Researcher: This site on protein-glutamate methylesterase sets exposed phenylalanine, methionine and proline side chains among serines and charged residues. A nanobody has to cover the greasy surface while satisfying the polar groups around it.

The target sequence is: MKPEIIAIASSTGGPSALRKICARLSEKIDVPIVIVQHMPKGFISSFAESLNVISRLRVKEAAEGEKLESGVVYIAPGGVHMIITSERNYKTVRMEESQALNGVKPAADRLFMSISDTYKGKNILAVVVTGMGKDGTIGVQYIKSNCNCYCITESKKTSVIYGMPKSVYEAGLSDMEVDLDKIADEINKIVVGWGS

The starting nanobody is: QVQLQESGGGSVQAGGSLRLSCVASGSVSSIYEMDWYRQAPGKQRELVAGILDDGLTAYGDFVKGRFTISRDNAKNTVYLQMDSLKPEDTAVYYCAADILTVSGLFDEYWGHGTQVTVSS

Computed backbone of the complex, before any changes:
């Protein structure tokens, strides 16, 4: 199944993990990628730029009201929740001022719930990598309830903190456990296909 | 322009204690995550402990309450208090940090490592 959107959740150890993923993502990816990294506002803009420099895809901090474009990676700003909404003929990013969820803002669960609502019946690729806690687990459950979801979790072997991927796996929501250095390869295979 | 320097390593008998320090110097604006890793000969580098700018901590499974990470943001310094040391803790211990520089670059930096040797 080819996903219409890729959603990635990360926390502690996430900056290193996302650098490794973004460096190996194919330039042929033609769907948007949205990322929640549990990180304060003061770091997000510079972090997004550091990913942009090493990536074949454009990586940016998401802005209120912006249209999701094919092949662009959107990093959730700190201090707000990032959600995806529908307009007449495209999807947009909105920033939601609300209480922290799972003790964090942005929360992957909130982003994923919005994807569940906005992409009903569509194919979704969810990726949950290193982080403390269980943010992302309820969100993946929502996506699987309303969408055709394939979910990758980072393996215990490579996770800096095997918390968020463990929570998803133990909830029975993971379709594949993948070592960090292979996650971009699996994303590329699912979205672009095998290179022949 | 940014450098991480570990100190406090050395030799100790099993059951003993050591305190490691790591100072970030140079063009440091702020530091998000600071971590300690270790690597024994022939083994892969593994996380010992990490601490975020807000004080949230995480520990590798093998630590089992024996080590405590802390940081002093005013001094750009991270500490690792290691108690109840065992011979299997023998390794080179590395400091790593995600640092925002004054020029706006955000990147991962590594120290050179400090040797910890625990004899039985």
């Amino acid at each position: 199944m080819k996903p219409e959107i890729i959603a990635i959740a990360s926390s502690t150890g996430g900056p290193s993990a996302l650098r490794k993923i973004c460096a190996r993502l194919s330039e042929k990816i033609d769907v948007p990628i949205v990322i929640v990294q549990h990180m304060p506002k003061g770091f997000i803009s510079s972090f997004a730029e550091s990913l942009n420099v090493i990536s074949r895809l454009r990586v940016k901090e998401a802005a209120e009201g912006e249209k999701l474009e094919s092949g662009v990676v959107y990093i959730a700003p700190g201090g707000v929740h990032m959600i995806i909404t529908s307009e007449r003929n495209y999807k947009t990013v909105r920033m939601e001022e609300s209480q922290a969820l799972n003790g964090v803002k942005p929360a992957a669960d909130r982003l994923f719930m919005s994807i569940s609502d906005t992409y009903k019946g569509k194919n979704i690729l969810a990726v949950v990598v290193t982080g403390m806690g269980k943010d992302g687990t309820i969100g993946v459950q929502y996506i699987k309830s309303n969408c055709n979801c394939y979910c990758i979790t980072e393996s215990k072997k490579t996770s800096v903190i095997y918390g968020m991927p463990k929570s998803v796996y133990e909830a029975g929501l993971s379709d594949m456990e993948v070592d960090l250095d292979k996650i971009a390869d699996e994303i590329n295979k699912i979205v672009v296909g095998w290179g022949s | 322009q940014v450098q991480l320097q570990e100190s406090g390593g050395g030799s100790v008998q099993a059951g003993g204690s050591l305190r490691l320090s790591c100072v970030a110097s140079g063009s440091v604006s702020s530091i998000y995550e600071m971590d300690w890793y270790r690597q024994a000969p022939g083994k892969q580098r593994e996380l010992v402990a990490g601490i975020l700018d807000d004080g949230l901590t995480a520990y590798g499974d093998f630590v089992k309450g024996r080590f405590t990470i802390s940081r002093d943001n005013a001094k750009n310094t991270v500490y690792l208090q290691m108690d109840s040391l065992k011979p299997e803790d023998t390794a080179v211990y590395y400091c790593a940090a995600d640092i925002l520089t004054v020029s706006g670059l955000f990147d991962e930096y590594w120290g050179h490592g400090t040797q910890v040797t625990v004899s039985s």

Modeller: The structures and binding effects here are all computed, not measured. Numbering runs sequentially along each chain, without an antibody scheme.

Researcher: Is binding lower or higher after changing the binder's glutamate 33 to aspartate and glycine 104 to glutamate?

Modeller: Far lower, in the prediction, so the starting design remains our reference. There, Glu33 hydrogen-bonds to the backbone of target Gly13, and the Gly104 backbone to target Ser46. The variant has no reliable pose to show which substitution hurts.

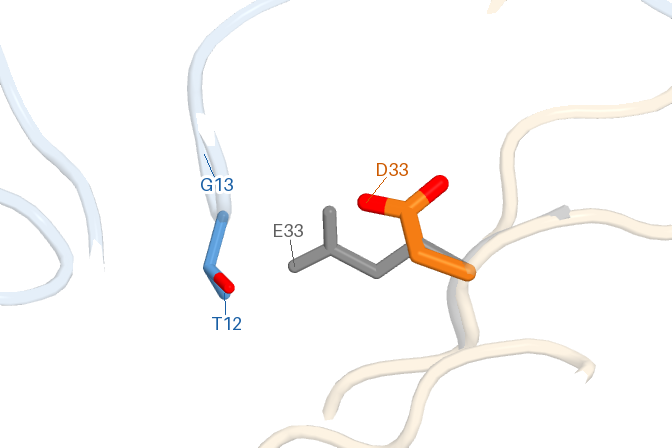
Glutamate 33 to aspartate, overlaid on the reference pose near target Thr12 and Gly13, with the old side chain gray, the new orange and the target blue. These views use one predicted model apiece and draw its polar contacts as dashes; only those that persist from model to model count as bonds in the text.

Researcher: Does tyrosine 32 to isoleucine, with leucine 56 to tryptophan, enhance affinity?

Modeller: No, predicted affinity is greatly diminished, and the placement becomes uncertain. Tyr32 in CDR1 lies against target Pro15, Met39, Pro40 and Phe43 and hydrogen-bonds to the His38 backbone. Isoleucine's side chain cannot make such a bond, though tryptophan might also crowd target Met132, where Leu56 rests.

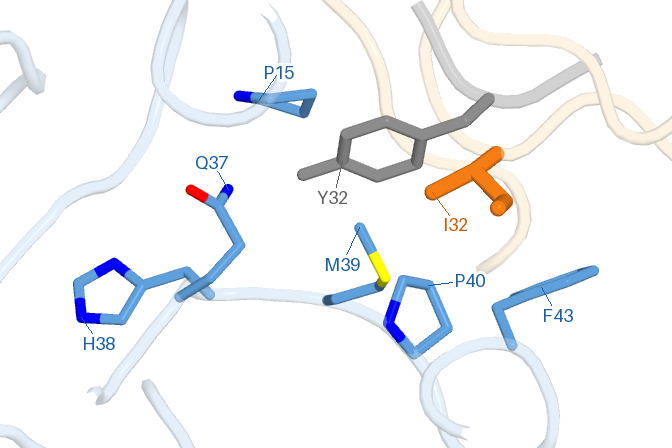
Tyrosine 32 to isoleucine, near target Pro15, His38, Met39, Pro40 and Phe43.

Researcher: Should tyrosine 32 to phenylalanine, phenylalanine 106 to leucine and aspartate 107 to serine go into affinity maturation?

Modeller: No; together they seem to undermine modelled binding severely. In the reference's CDR3, Phe106 nestles against target Met39, Phe43, Ser46 and Phe47, while Asp107 grazes target Arg19. Losing the Tyr32 hydroxyl may matter, but no dependable pose emerges to check that.

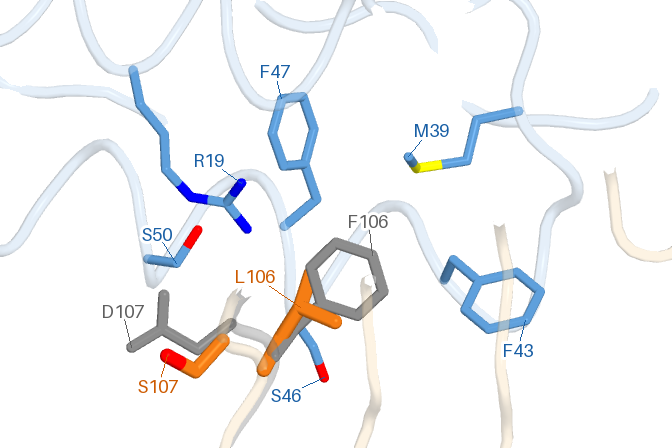
Phenylalanine 106 to leucine and aspartate 107 to serine, overlaid on the reference pose near target Arg19, Phe43 and Phe47.

Researcher: Where does binding go with glutamate 33 to glutamine and aspartate 107 to leucine?

Modeller: It is predicted to fall steeply. The binder gives up negative charges near target Gly13 and Arg19, but without a trustworthy pose the cause stays open.

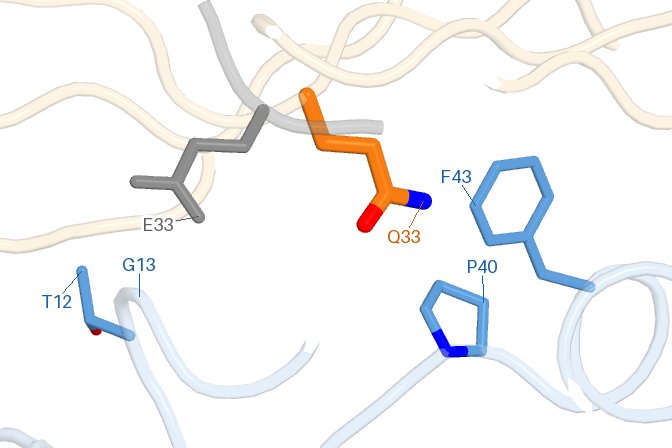
Glutamate 33 to glutamine, near target Thr12, Gly13, Pro40 and Phe43.

Researcher: Is affinity enhanced by tyrosine 59 to methionine and glycine 104 to asparagine?

Modeller: No, computed affinity is comparable, and the reference stays. Met59 loses only tyrosine's glancing contact with target Ile161. Asn104 keeps the hydrogen bond to target Ser46, plausibly because it comes from the binder's backbone.

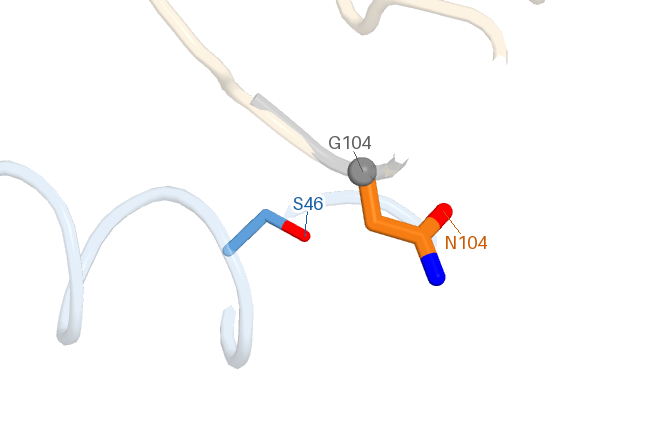
Glycine 104 to asparagine, beside target Ser46.

Researcher: Should leucine 52 to glutamate and aspartate 107 to leucine go forward?

Modeller: They are optional; predicted binding seems unaffected, and they are not kept. Glu52 brushes target Thr12, and Leu107 still only grazes target Arg19. Binder Glu33 loses its bond to target Gly13 at no net cost. Since Leu107 is tolerated here, Gln33 looks the likelier cause of the earlier drop.

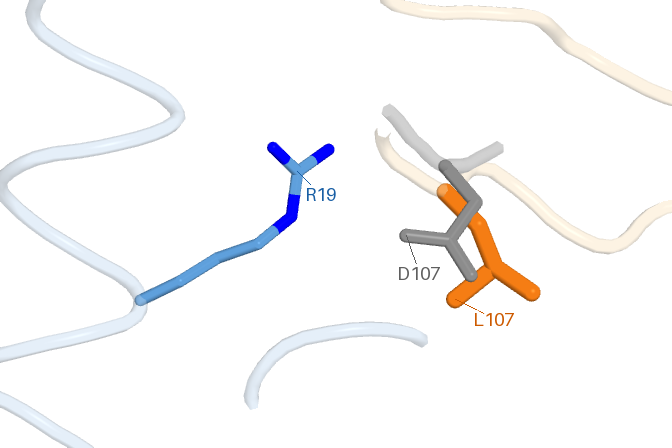
Aspartate 107 to leucine, beside target Arg19.

Researcher: Is binding lower or higher after serine 30 to tryptophan, alanine 58 to phenylalanine and phenylalanine 106 to tyrosine?

Modeller: Much lower, as modelled, with no settled pose. Binder Ser30 and Phe106 already touch target Phe43, and binder Ala58 meets target Ile161. All three side chains grow, so crowding is a reasonable guess.

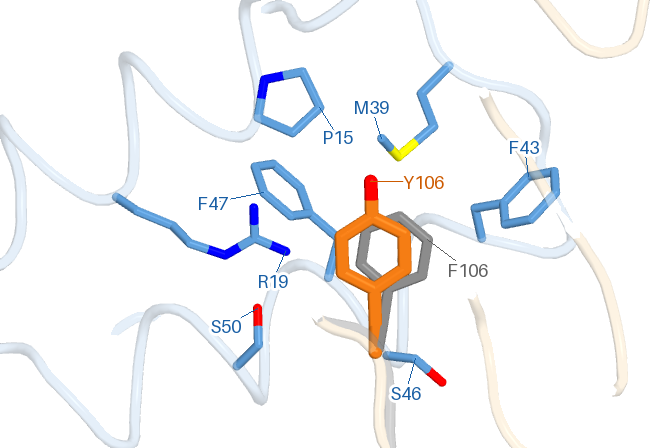
Phenylalanine 106 to tyrosine, overlaid on the reference pose near target Met39, Phe43 and Phe47.

Researcher: Does the variant with leucine 52 to asparagine, aspartate 53 to isoleucine and aspartate 54 to glutamate show enhanced affinity?

Modeller: Yes, predicted affinity is enhanced, and it becomes the reference. In CDR2, Asn52 hydrogen-bonds to target Thr12, where leucine had no lasting contact. Ile53 rests on target Phe43, which aspartate only skimmed; a hydrocarbon probably suits that ring better than a charge. Glu54 stays unengaged, while binder Asp61 gains a salt bridge to target Lys156. No single substitution can take the credit.

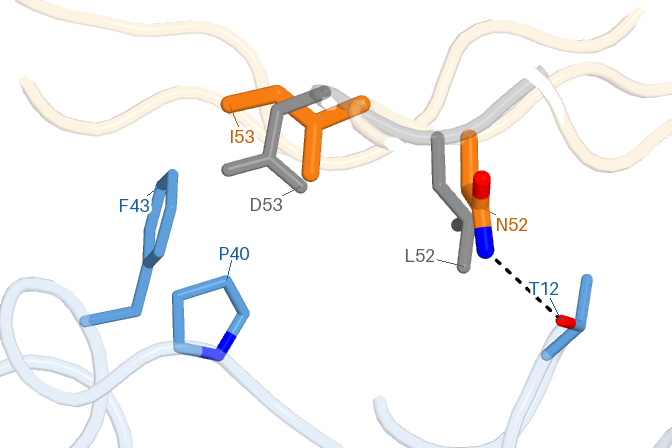
Aspartate 53 to isoleucine and leucine 52 to asparagine, near target Thr12, Pro40 and Phe43.

Researcher: Do leucine 56 to glutamate and threonine 57 to lysine belong in affinity maturation?

Modeller: Yes; they seem to boost computed binding, and both join the reference. Glu56 keeps leucine's contact with target Met132 and adds a hydrogen bond to target Thr12, which may explain the gain. Lys57, like threonine, only skims target Met132 and Ile161.

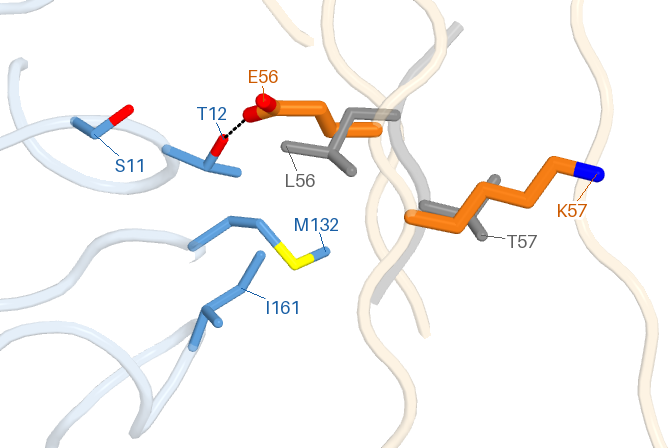
Leucine 56 to glutamate and threonine 57 to lysine, near target Thr12, Met132 and Ile161.

Researcher: Does binding fall or rise with tyrosine 32 to methionine and glutamate 33 to lysine?

Modeller: It is expected to fall sharply, and the variant cannot be placed reliably. It removes the Tyr32 ring, at a residue that now also hydrogen-bonds to target Gln37, and reverses the charge beside target Gly13. Either could be responsible.

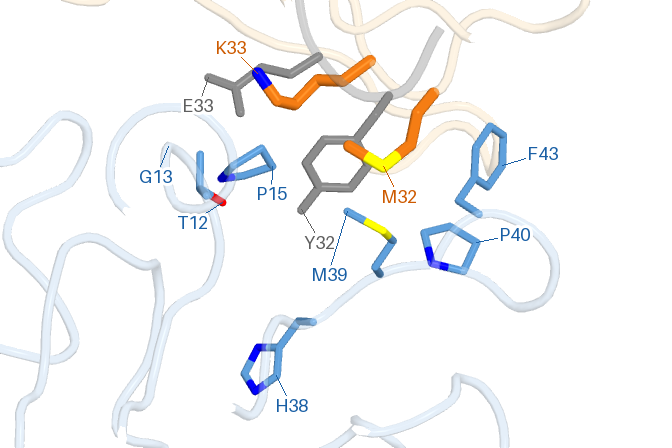
Tyrosine 32 to methionine and glutamate 33 to lysine, near target Gly13, His38 and Phe43.

Researcher: Is affinity enhanced by isoleucine 99 to valine, phenylalanine 106 to leucine and aspartate 107 to leucine?

Modeller: Yes, modelled affinity improves, making this the reference. Leu106 keeps phenylalanine's packing partners and adds backbone hydrogen bonds to target Arg19 and Ser50, so that position needs no ring. Val99 has no stable contact, and Leu107 only light ones.

Elsewhere, binder Gln44, Leu47 and Glu54 gain packing against target Lys157, Ile161 and Pro40, respectively. Binder Tyr32 loses target Pro15 and Gln37, and binder Glu33 its Gly13 bond, suggesting that the whole nanobody settles differently.

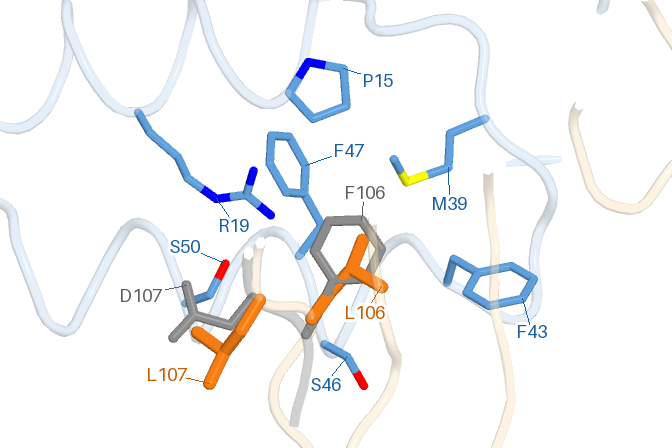
Phenylalanine 106 to leucine and aspartate 107 to leucine, near target Arg19, Phe43, Phe47 and Ser50.

Researcher: Should serine 29 to arginine and glutamate 33 to threonine go forward?

Modeller: Yes; they are predicted to strengthen binding, and the reference takes both. Neither new residue holds a contact, and Glu33 was only brushing target Thr12. Binder Glu108 gains a salt bridge to target Arg19, so the benefit may be indirect.

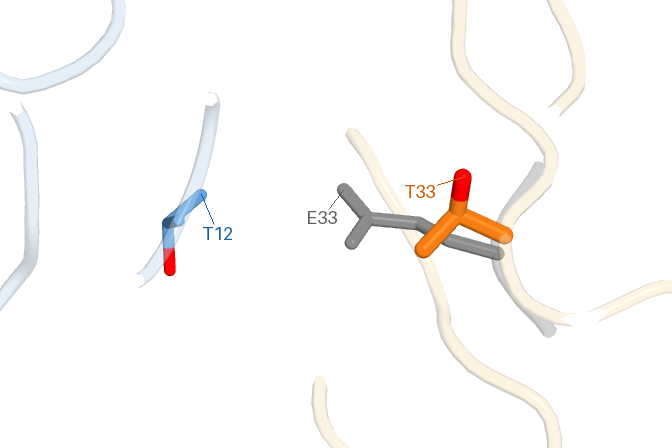
Glutamate 33 to threonine, near target Thr12.

Researcher: Is binding lower or higher after tyrosine 32 to aspartate and leucine 107 to valine?

Modeller: Lower, by prediction, so the reference stands. Asp32 still meets target Pro40 and Phe43 but loses Met39 and the His38 backbone bond, probably for lack of reach. Val107 loses a faint touch on target Ser50. The binder's Glu108 salt bridge also goes, although its Ile53 gains contact with target Pro40.

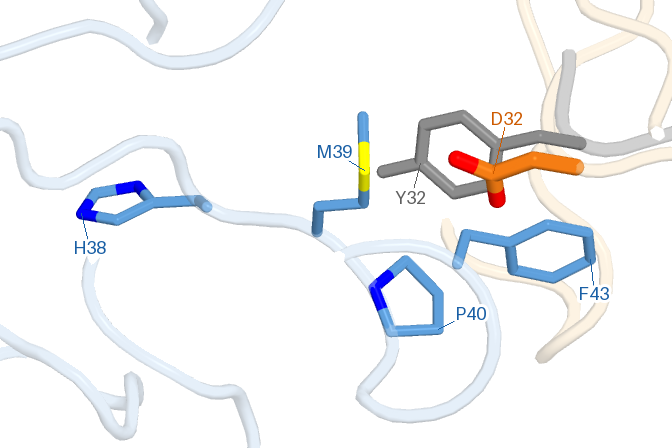
Tyrosine 32 to aspartate, near target His38, Met39, Pro40 and Phe43.

Researcher: Does tyrosine 32 to glutamine, with leucine 107 to isoleucine, enhance affinity?

Modeller: No, computed affinity is greatly diminished, with no credible pose. Leu107 only brushes the target, so I suspect the loss of tyrosine's broad ring against target Met39, Pro40 and Phe43.

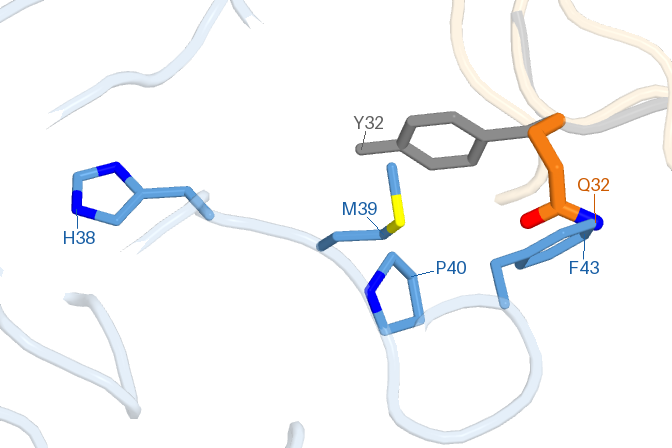
Tyrosine 32 to glutamine, overlaid on the reference pose near target His38, Met39, Pro40 and Phe43.

Researcher: Should maturation include serine 30 to proline, tyrosine 32 to lysine and leucine 107 to glutamate?

Modeller: No; they seem to undermine predicted binding badly, leaving the pose unresolved. Lysine would bring charge to the nonpolar patch around target Phe43, and proline could distort CDR1, but neither effect can be separated from that of Glu107.

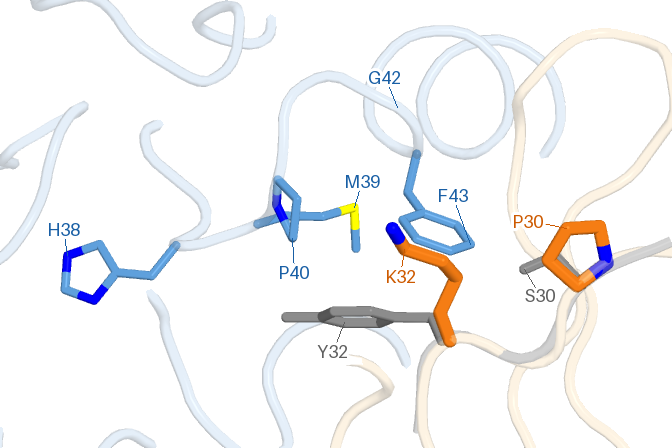
Tyrosine 32 to lysine and serine 30 to proline, overlaid on the reference pose near target Met39, Pro40 and Phe43.

Researcher: Is binding lower or higher with isoleucine 31 to valine, leucine 107 to tyrosine and glutamate 108 to asparagine?

Modeller: Far lower, as modelled. Val31 grazes target Phe43 as isoleucine did, and Tyr107 gains packing against target Ser50. Asn108, however, loses glutamate's hydrogen bond to target Ser16 and salt bridge to Arg19. That shorter, neutral side chain is the likeliest cause, though it is not isolated.

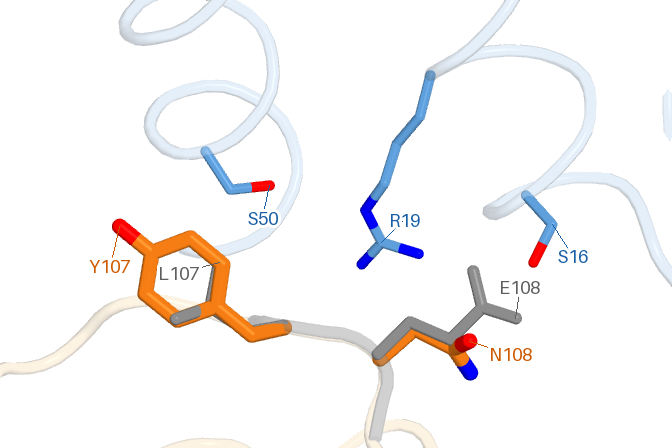
Glutamate 108 to asparagine and leucine 107 to tyrosine, near target Ser16, Arg19 and Ser50.

Researcher: Which design comes out best overall?

Modeller: The reference that gains Arg29 and Thr33, on top of Asn52, Ile53, Glu54, Glu56, Lys57, Val99, Leu106 and Leu107. It is predicted to bind far better than the start, with a confidently modelled interface.

Its sequence is: QVQLQESGGGSVQAGGSLRLSCVASGSVRSIYTMDWYRQAPGKQRELVAGINIEGEKAYGDFVKGRFTISRDNAKNTVYLQMDSLKPEDTAVYYCAADVLTVSGLLLEYWGHGTQVTVSS

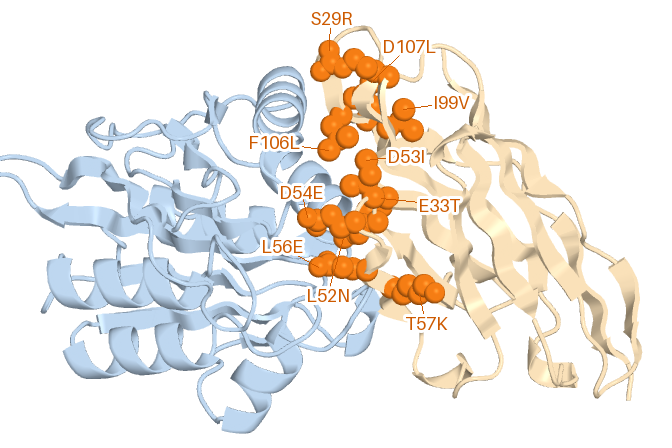
The final complex, with the target pale blue, the binder pale orange and side chains that differ from the start as orange spheres.

Researcher: What does this target want from a binder?

Modeller: The predictions favor mostly nonpolar cover for target Phe43 and its neighbours. The binder supplies a small Ser30, aliphatic Ile53, Leu100 and Leu106, and Tyr32, which both packs and bonds to the target's His38 backbone. Binder Leu47 covers a second patch at target Val160 and Ile161.

Around that core, they favor acidic side chains at binder positions 98 and 108 for target Arg19, and backbone hydrogen bonds from positions 104 and 106. Polar residues at 52 and 56 accompany gains, although their bonds to target Thr12 are not among the final contacts.

They argue against enlarging binder positions 30, 58 and 106 together, removing the charge at 108, or replacing Tyr32. Every variant lacking that tyrosine has weaker predicted binding, though each also carries other substitutions.